The target was a GCN5-related N-acetyltransferase from Clostridia, a member of a family that transfers acetyl groups from acetyl-CoA. The site was the exposed face of a helix near its N-terminus, together with the surrounding loops.

Target sequence: MIIRKANIDDIERINGIYNQAVLNTTATIDTEPRPLEYHKKWFEAHNDRYAVFVAIEDDIVVGWASLSIWSEKCGYRAVAEDSIYVDESYKGRGIGDKLIKKIIEHAKENEFHTIIARISEGNDVSIHLHEKYGFKIVGTLKELGYKFNRYLDIHILQLIL

The starting design was a 63-residue helical minibinder: QPRGYSDSQAEMARLLLRSALRSPDPARAGRLAIAYTRLFLGDSFDEFRAENPELIEELEAAQ

Modelled complex:
Amino acid sequence: MIIRKANIDDIERINGIYNQAVLNTTATIDTEPRPLEYHKKWFEAHNDRYAVFVAIEDDIVVGWASLSIWSEKCGYRAVAEDSIYVDESYKGRGIGDKLIKKIIEHAKENEFHTIIARISEGNDVSIHLHEKYGFKIVGTLKELGYKFNRYLDIHILQLIL
Amino acid sequence: QPRGYSDSQAEMARLLLRSALRSPDPARAGRLAIAYTRLFLGDSFDEFRAENPELIEELEAAQ
Repeated sequence: MIIRKANIDDIERINGIYNQAVLNTTATIDTEPRPLEYHKKWFEAHNDRYAVFVAIEDDIVVGWASLSIWSEKCGYRAVAEDSIYVDESYKGRGIGDKLIKKIIEHAKENEFHTIIARISEGNDVSIHLHEKYGFKIVGTLKELGYKFNRYLDIHILQLIL
Repeated sequence: QPRGYSDSQAEMARLLLRSALRSPDPARAGRLAIAYTRLFLGDSFDEFRAENPELIEELEAAQ
């Protein structure tokens, strides 16, 4: 299994993995699958510092992680938000562990001070994964999301590097 | 005659369609996955449907 920076040829698999989460989970509050063009434009907003990584197993993208801009205000330039998604057929193989380690390493190397994660109620796997690598829940926004015909709390997790 | 979609496009469409069958709400997930596949494949959707009738029928039956 290899972790590398994503390129444009990975966007189909990134989109597909994300949309699995849209359809089946609370890992995203998106309620309808995003078209491929959404992730193409999303990818253009990333760069060497706010990077996207893919996990490769048997020449297939099986997971991805990203560091995204928290806010355009210059005082927040040392903050990134992380996202991590794993193909549902490849869960339970430590792919999330390898991806979160990579984004933490990259964040340290690129002068980020803190990483923020927004994690929905019911996504206990993601909460556990982030806590395992030093993230702390710093607050909970009550009933912020709406999915599967109910309101969902959103936990804010933070790692200070 | 050549298909109007590639093998990679077909596998991507099947990825999402099969995932919808495992959803907590298969009826809704099926509608959304089919709508996504129509958008993704465009004019080639009917050809894909004809080549994948059992998968599409299973999703439509969950409605």

All structures here were predicted, and each outcome reflects how a model judged the interface, with nothing measured. Each mutant was built on the best design so far, called the reference, and compared with it. Mutated residues always belong to the binder, and the partners they touch to the target.

The first mutant was Ser19→Lys/Phe40→Arg. Ser19, in binder helix 1, hydrogen-bonded to target Asn24 and Glu88, while Phe40 in helix 2 only grazed Glu12 and Leu36. The modelled interface deteriorated sharply, leaving no reliable pose. Lysine might seem a natural partner for target Glu88, but it may have been too long for a position so close to the target helix.

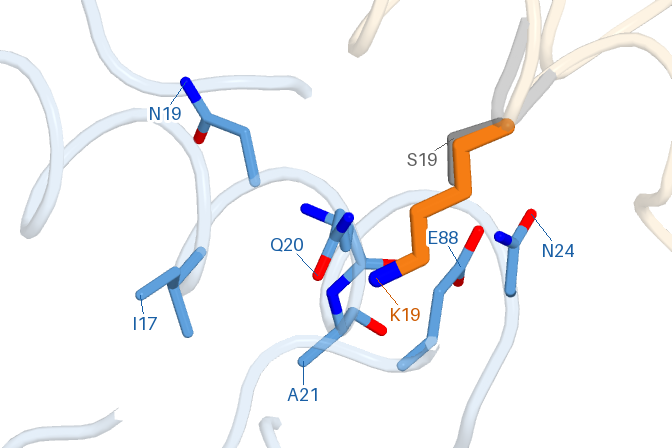
Ser19→Lys is overlaid on the reference pose near target Gln20, Asn24 and Glu88, with the old side chain gray, the new one orange and target residues blue. Dashes in these pictures mark polar contacts in a single prediction; only those that persist from model to model count as bonds in the text.

Pro24→Gln/Ala29→Phe/Tyr36→Trp changed three contact residues. Loop residue Pro24 rested against target Asn24. In helix 2, Ala29 met Leu23, and Tyr36 hydrogen-bonded to Asn15 while lying along Pro33, Arg34 and Pro35. A large deterioration followed, and the binder could not be placed with confidence. The bigger rings may have crowded the target, and losing proline may have loosened the loop.

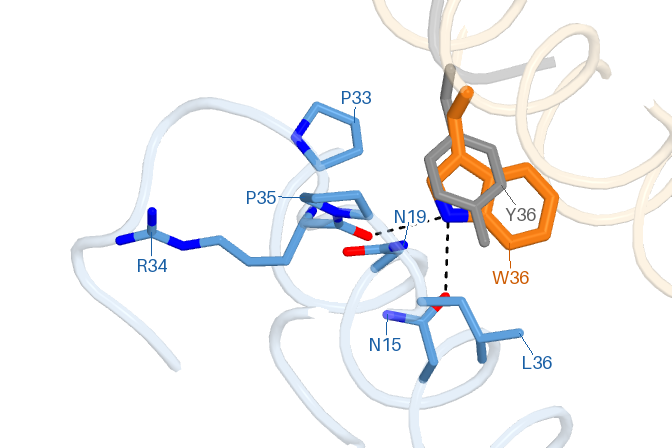
Tyr36→Trp is shown beside target Asn15, Pro33, Arg34 and Pro35.

In Ala20→Thr/Arg22→Ser/Pro24→Tyr, the mutations clustered around the end of helix 1. Ala20 brushed target Leu23 and Asn24, Arg22 formed a salt bridge with Glu88, and Pro24 touched Asn24. The modelled interface became far worse, with no dependable pose. Serine cannot replace arginine's charge or reach, so the salt bridge was one plausible casualty.

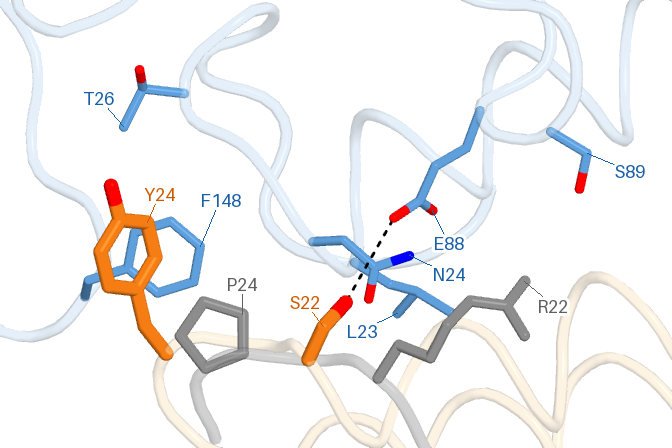
Pro24→Tyr and Arg22→Ser appear with target Asn24, Glu88 and Phe148.

Arg28→Tyr/Leu32→Arg/Tyr36→Arg altered the face of helix 2. Arg28 hydrogen-bonded to the backbone of target Thr31, Leu32 lay against Leu23, Glu32 and Pro33, and Tyr36 spanned Asn15 and the Pro33 loop. The interface deteriorated severely in the model, and no convincing arrangement emerged. Two charged side chains probably suited this leucine and proline surface poorly, since burying a charge means stripping away its water.

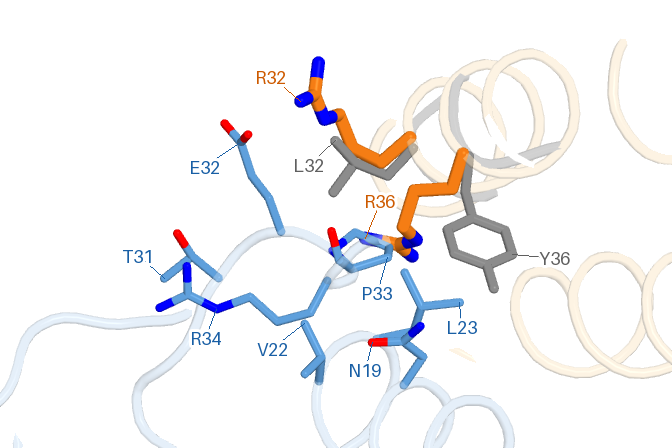
Tyr36→Arg and Leu32→Arg are overlaid on the reference pose near target Leu23, Glu32 and Pro33.

Next came Ser8→Tyr/Leu16→Asn/Ser19→Thr, all in helix 1. Ser8 scarcely reached target Glu12, Leu16 nestled among Asn19, Leu23 and Pro33, and Ser19 bonded to Asn24 and Glu88. The result was a much poorer modelled interface without a trustworthy pose. Polar asparagine likely gave up leucine's hydrophobic packing, although threonine's branch or the bulky tyrosine could also have contributed.

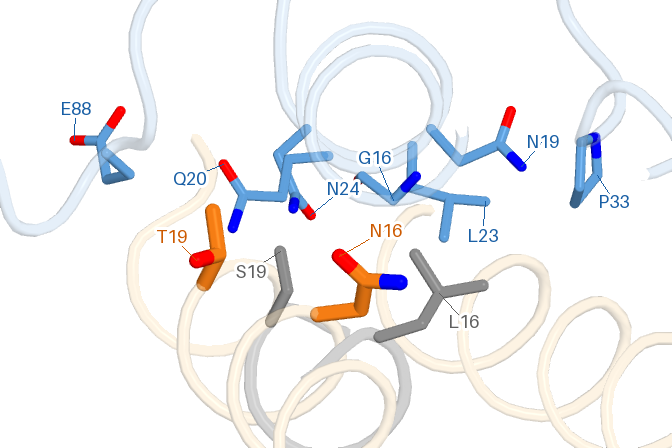
Ser19→Thr and Leu16→Asn are shown with target Asn19, Leu23, Asn24 and Pro33.

Ala20→Thr/Ser23→Ala/Arg28→Phe replaced the lightly touching Ala20 and two residues that hydrogen-bonded to the target backbone, loop residue Ser23 at Leu23 and Arg28 at Thr31. The modelled interface deteriorated greatly, and the binder's position became uncertain. Alanine lacks the hydroxyl for Ser23's bond, a possible cause that this combination could not isolate.

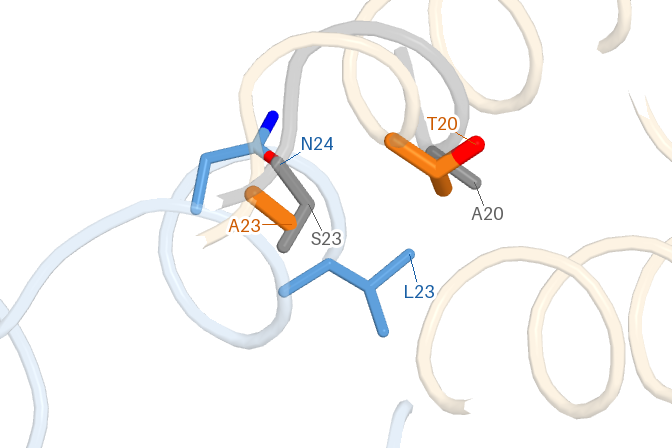
Ser23→Ala and Ala20→Thr appear beside target Leu23 and Asn24.

Ser19→Ala/Arg28→Asn/Ala62→Leu removed the hydroxyl facing target Asn24 and Glu88 and the arginine reaching Thr31. Ala62, in helix 4, had no steady partner. The modelled interface improved, and this mutant became the reference. Ala19 tucked against target Gln20 and Leu23 and kept its backbone hydrogen bond to Asn24, while Asn28 and Leu62 made no lasting contact. Binder Ser23 also settled against Asn24, and binder Leu32 lost touch with Leu23. A snug methyl group at position 19 was the likeliest benefit, and Arg28's bond was evidently dispensable.

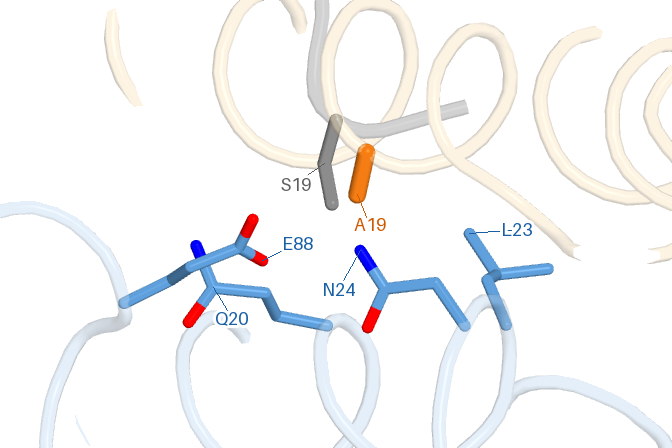
Ser19→Ala is shown among target Gln20, Leu23, Asn24 and Glu88.

Ala19→Met/Pro24→Glu/Tyr36→Phe followed. Ala19 sat against target Gln20 and Leu23, Pro24 against Asn24 and Phe148, and Tyr36 bonded to Asn15 while covering Pro33 and Arg34. The model showed a steep deterioration and no credible pose. Phenylalanine keeps the ring but cannot make the hydroxyl's bond, and methionine may have overfilled the space that alanine fitted.

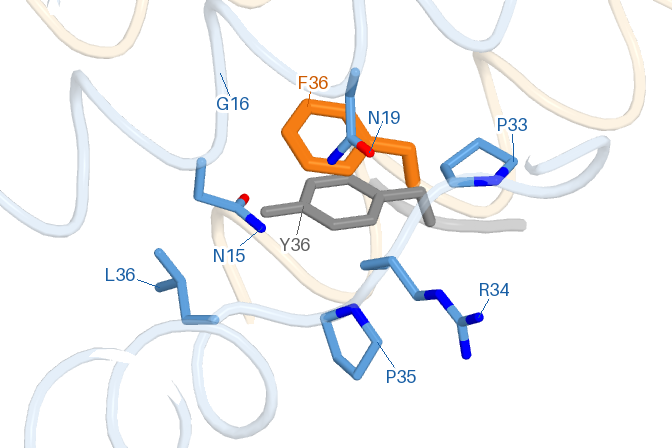
Tyr36→Phe appears with target Asn15, Pro33 and Arg34.

In Met12→Glu/Leu15→Arg/Ala29→Ser, the two helix 1 residues had covered target Gly16, with Met12 also touching Glu12, and Ala29 had met Leu23. The modelled interface was essentially unchanged, so the reference stayed. The new glutamate formed a salt bridge with target Arg13 but sat near target Glu12, and the new arginine lay against the like-charged Arg13. Ser29 kept the Leu23 contact and hydrogen-bonded to its backbone. The added attractions and repulsions may have roughly cancelled.

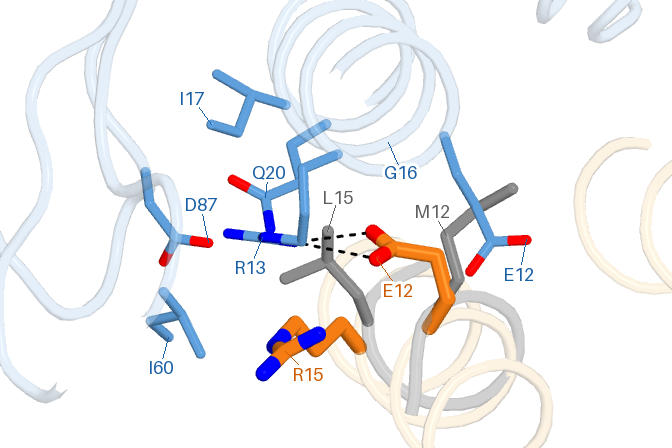
Met12→Glu and Leu15→Arg are shown near target Glu12, Arg13 and Gly16.

Met12→Arg/Leu32→His replaced the methionine on target Glu12 and Gly16 and the leucine on Glu32 and Pro33. The modelled interface deteriorated heavily, with no well-defined pose. As with arginine earlier, a polar residue at position 32 may have packed poorly on the proline, though neither substitution was tested alone.

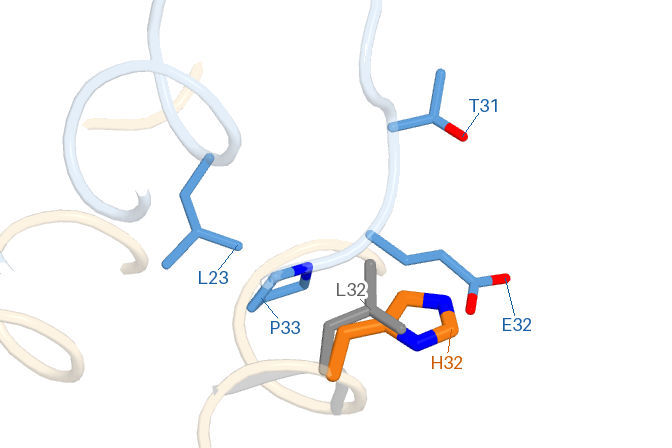
Leu32→His is overlaid on the reference pose beside target Leu23, Glu32 and Pro33.

Leu15→Ser/Leu17→Phe/Leu39→Arg exchanged three leucines. Leu15 covered target Gly16, Leu17 in helix 1 had no steady partner, and Leu39 in helix 2 just skimmed Pro35. This improved the modelled interface, and all three mutations were carried forward. Ser15 hydrogen-bonded to target Gln20 and Arg39 lay against Pro35, while Phe17 stayed out of the interface. Binder Gln9 gained a hydrogen bond to Glu12, and binder Leu16 reached Gln20. Serine plausibly suited the glutamine's amide, and arginine's long aliphatic stem may have reached the proline better than leucine did.

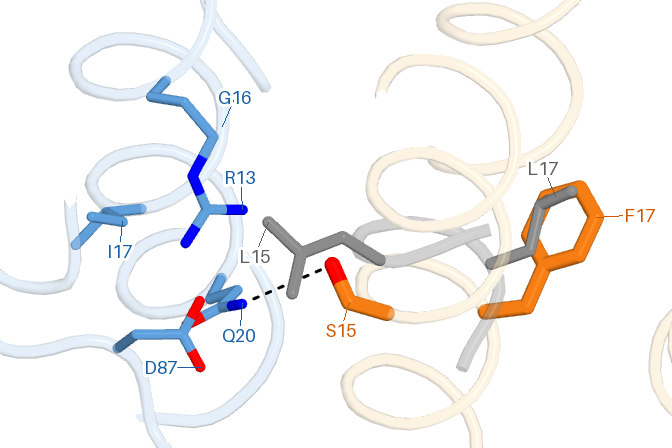
Leu15→Ser and Leu17→Phe appear with target Gly16, Ile17 and Gln20.

Met12→Glu/Ala19→His/Ala29→Val changed the methionine over target Glu12 and Gly16, along with the alanines facing Gln20 and Leu23. The modelled interface fared far worse, and no pose was reliable. Because the glutamate had been tolerated in another combination, suspicion fell on the added bulk at the two alanine positions.

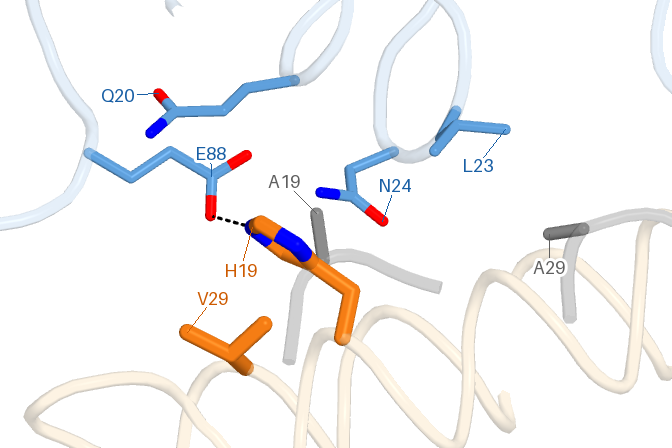
Ala19→His and Ala29→Val are shown with target Gln20, Leu23 and Asn24.

In Gln9→Ser/Ala33→Asn/Arg39→Gln, Gln9 of helix 1 had bonded to target Glu12, Ala33 of helix 2 had grazed Leu23, and Arg39 had rested on Pro35. The modelled interface deteriorated sharply as the binder shifted. Asn33 touched Leu23 and hydrogen-bonded to Asn24, and binder Ser15 found Asp87 and Ser89. However, Ser9 and Gln39 had no steady partners, and binder Leu16 lost Asn19 and Leu23. The new hydrogen bonds apparently could not make up for the lost central packing and outer contacts.

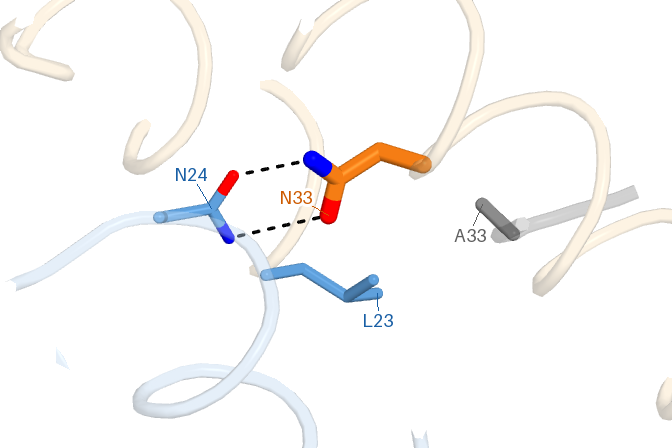
Ala33→Asn appears beside target Leu23 and Asn24.

Ala20→Ile/Ser23→Leu put larger hydrophobic groups near target Leu23. Ala20 had brushed that leucine, while Ser23 had bonded to its backbone and touched Asn24. The deterioration was large, and the model could not settle on a placement. There was probably too little room, and leucine's side chain could not supply serine's hydrogen bond.

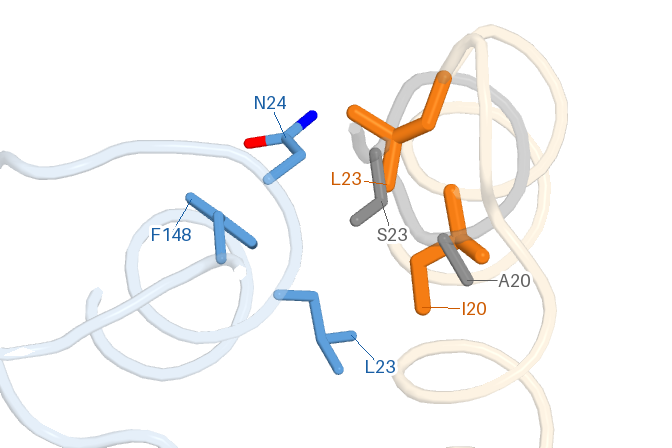
Ser23→Leu and Ala20→Ile are overlaid on the reference pose near target Leu23, Asn24 and Phe148.

Ser15→Lys/Ala20→His replaced the serine bonded to target Gln20 and the alanine beside Leu23. The modelled interface deteriorated badly, leaving the pose in doubt. Position 15 had already accommodated leucine and arginine, so crowding at position 20 seemed the likelier problem, perhaps compounded by losing serine's bond.

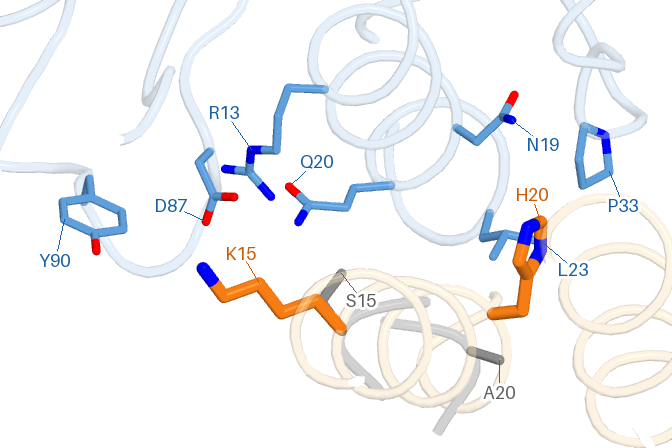
Ser15→Lys and Ala20→His are overlaid on the reference pose near target Arg13, Gln20 and Leu23.

Ala13→Leu/Ser44→Ala changed residues in helices 1 and 3, neither in steady contact with the target. The modelled interface improved, making this the new reference. Neither new side chain engaged the target, while binder Met12 and Phe40 lost contact with Glu12, and binder Tyr36 with Arg34. The contacts did not explain the gain, although better packing or helix stability within the binder was possible.

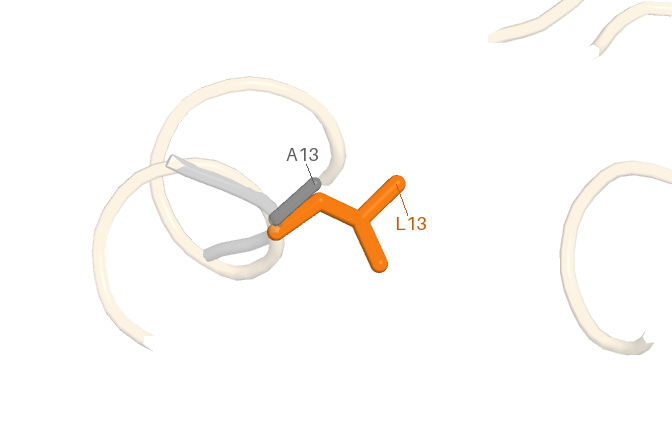
Ala13→Leu is shown with no target residue near enough to draw.

Gly4→Arg/Ala19→Arg/Arg39→Ser altered a loop glycine with no steady partner, the alanine against target Gln20 and the arginine on Pro35. A severe deterioration left the modelled complex without a dependable pose. Arginine probably overfilled position 19, consistent with the other large residues tried there, and serine was likely too short to reach Pro35.

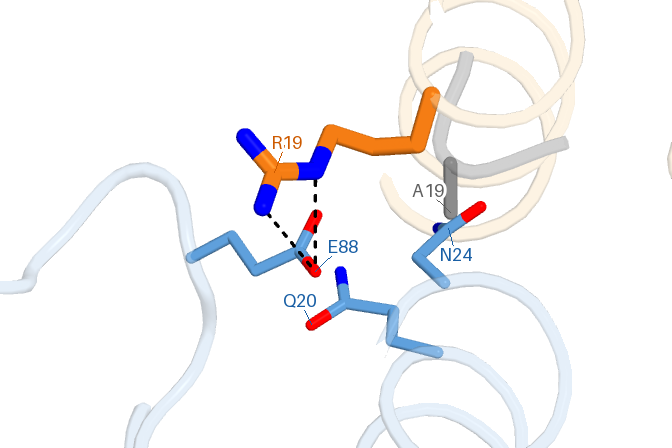
Ala19→Arg appears with target Gln20, Asn24 and Glu88.

Ser15→Asp/Arg22→His/Ser23→Met changed three polar contacts. Ser15 bonded to target Gln20, Arg22 paired with Glu88, and Ser23 bonded to Asn24 and the Leu23 backbone. The modelled interface deteriorated greatly, with no clear placement. Histidine is shorter than arginine and mostly neutral, and methionine has no hydroxyl, so both the salt bridge and the bond to Leu23 were probably compromised.

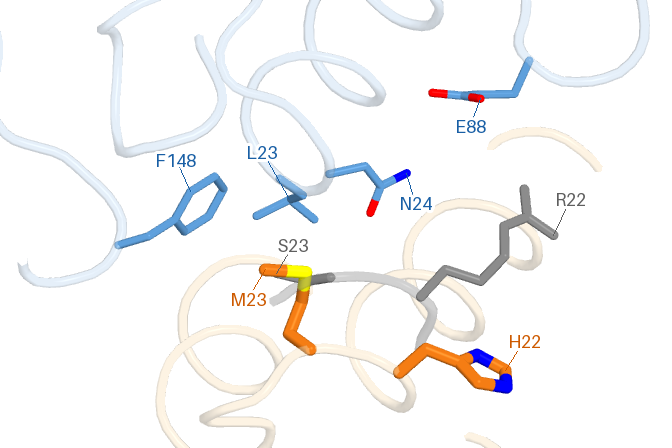
Ser23→Met and Arg22→His are shown with target Leu23, Asn24, Glu88 and Phe148.

The best design overall carried Ala13→Leu/Leu15→Ser/Leu17→Phe/Ser19→Ala/Arg28→Asn/Leu39→Arg/Ser44→Ala/Ala62→Leu. Its interface was confidently predicted and far better in the model than that of the starting design.

Final sequence: QPRGYSDSQAEMLRSLFRAALRSPDPANAGRLAIAYTRRFLGDAFDEFRAENPELIEELEALQ

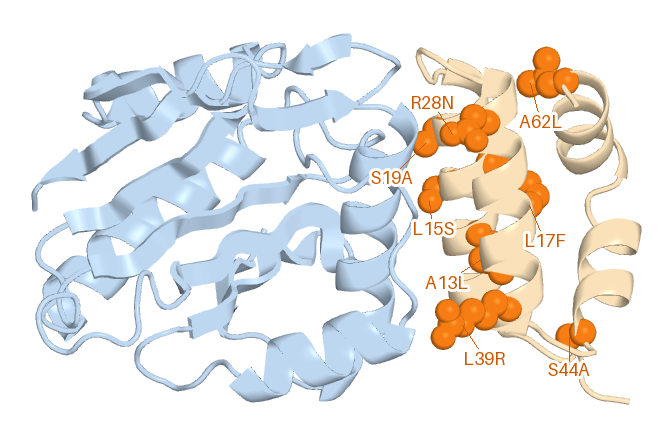
The whole final complex is shown with the target pale blue, the binder pale orange and the side chains that differ from the start as orange spheres.

For this target, the predictions favored a hydrophobic center around its Leu23 and Pro33. Binder Leu16 lay against Asn19, Gln20 and Leu23, binder Leu32 covered Leu23, Glu32 and Pro33, and binder Tyr36 offered a ring to Pro33 and a hydrogen bond to Asn15. Close to the target helix, they favored small binder residues: alanine at 19 and 20, alanine or serine at 29, and serine at 23 to bond with the target backbone, followed by Pro24 against Asn24 and Phe148.

Around that center, the preferred design paired binder Gln9 with target Glu12, Ser15 with Gln20, Arg22 with Glu88 and Arg39 with Pro35. The predictions disfavored mutants that added bulk at binder positions 19, 20, 23 or 29, put polar residues at 16 or 32, or replaced Arg22, Ser23, Pro24 or Tyr36. Because every mutant combined several mutations, these preferences are inferences from recurring patterns.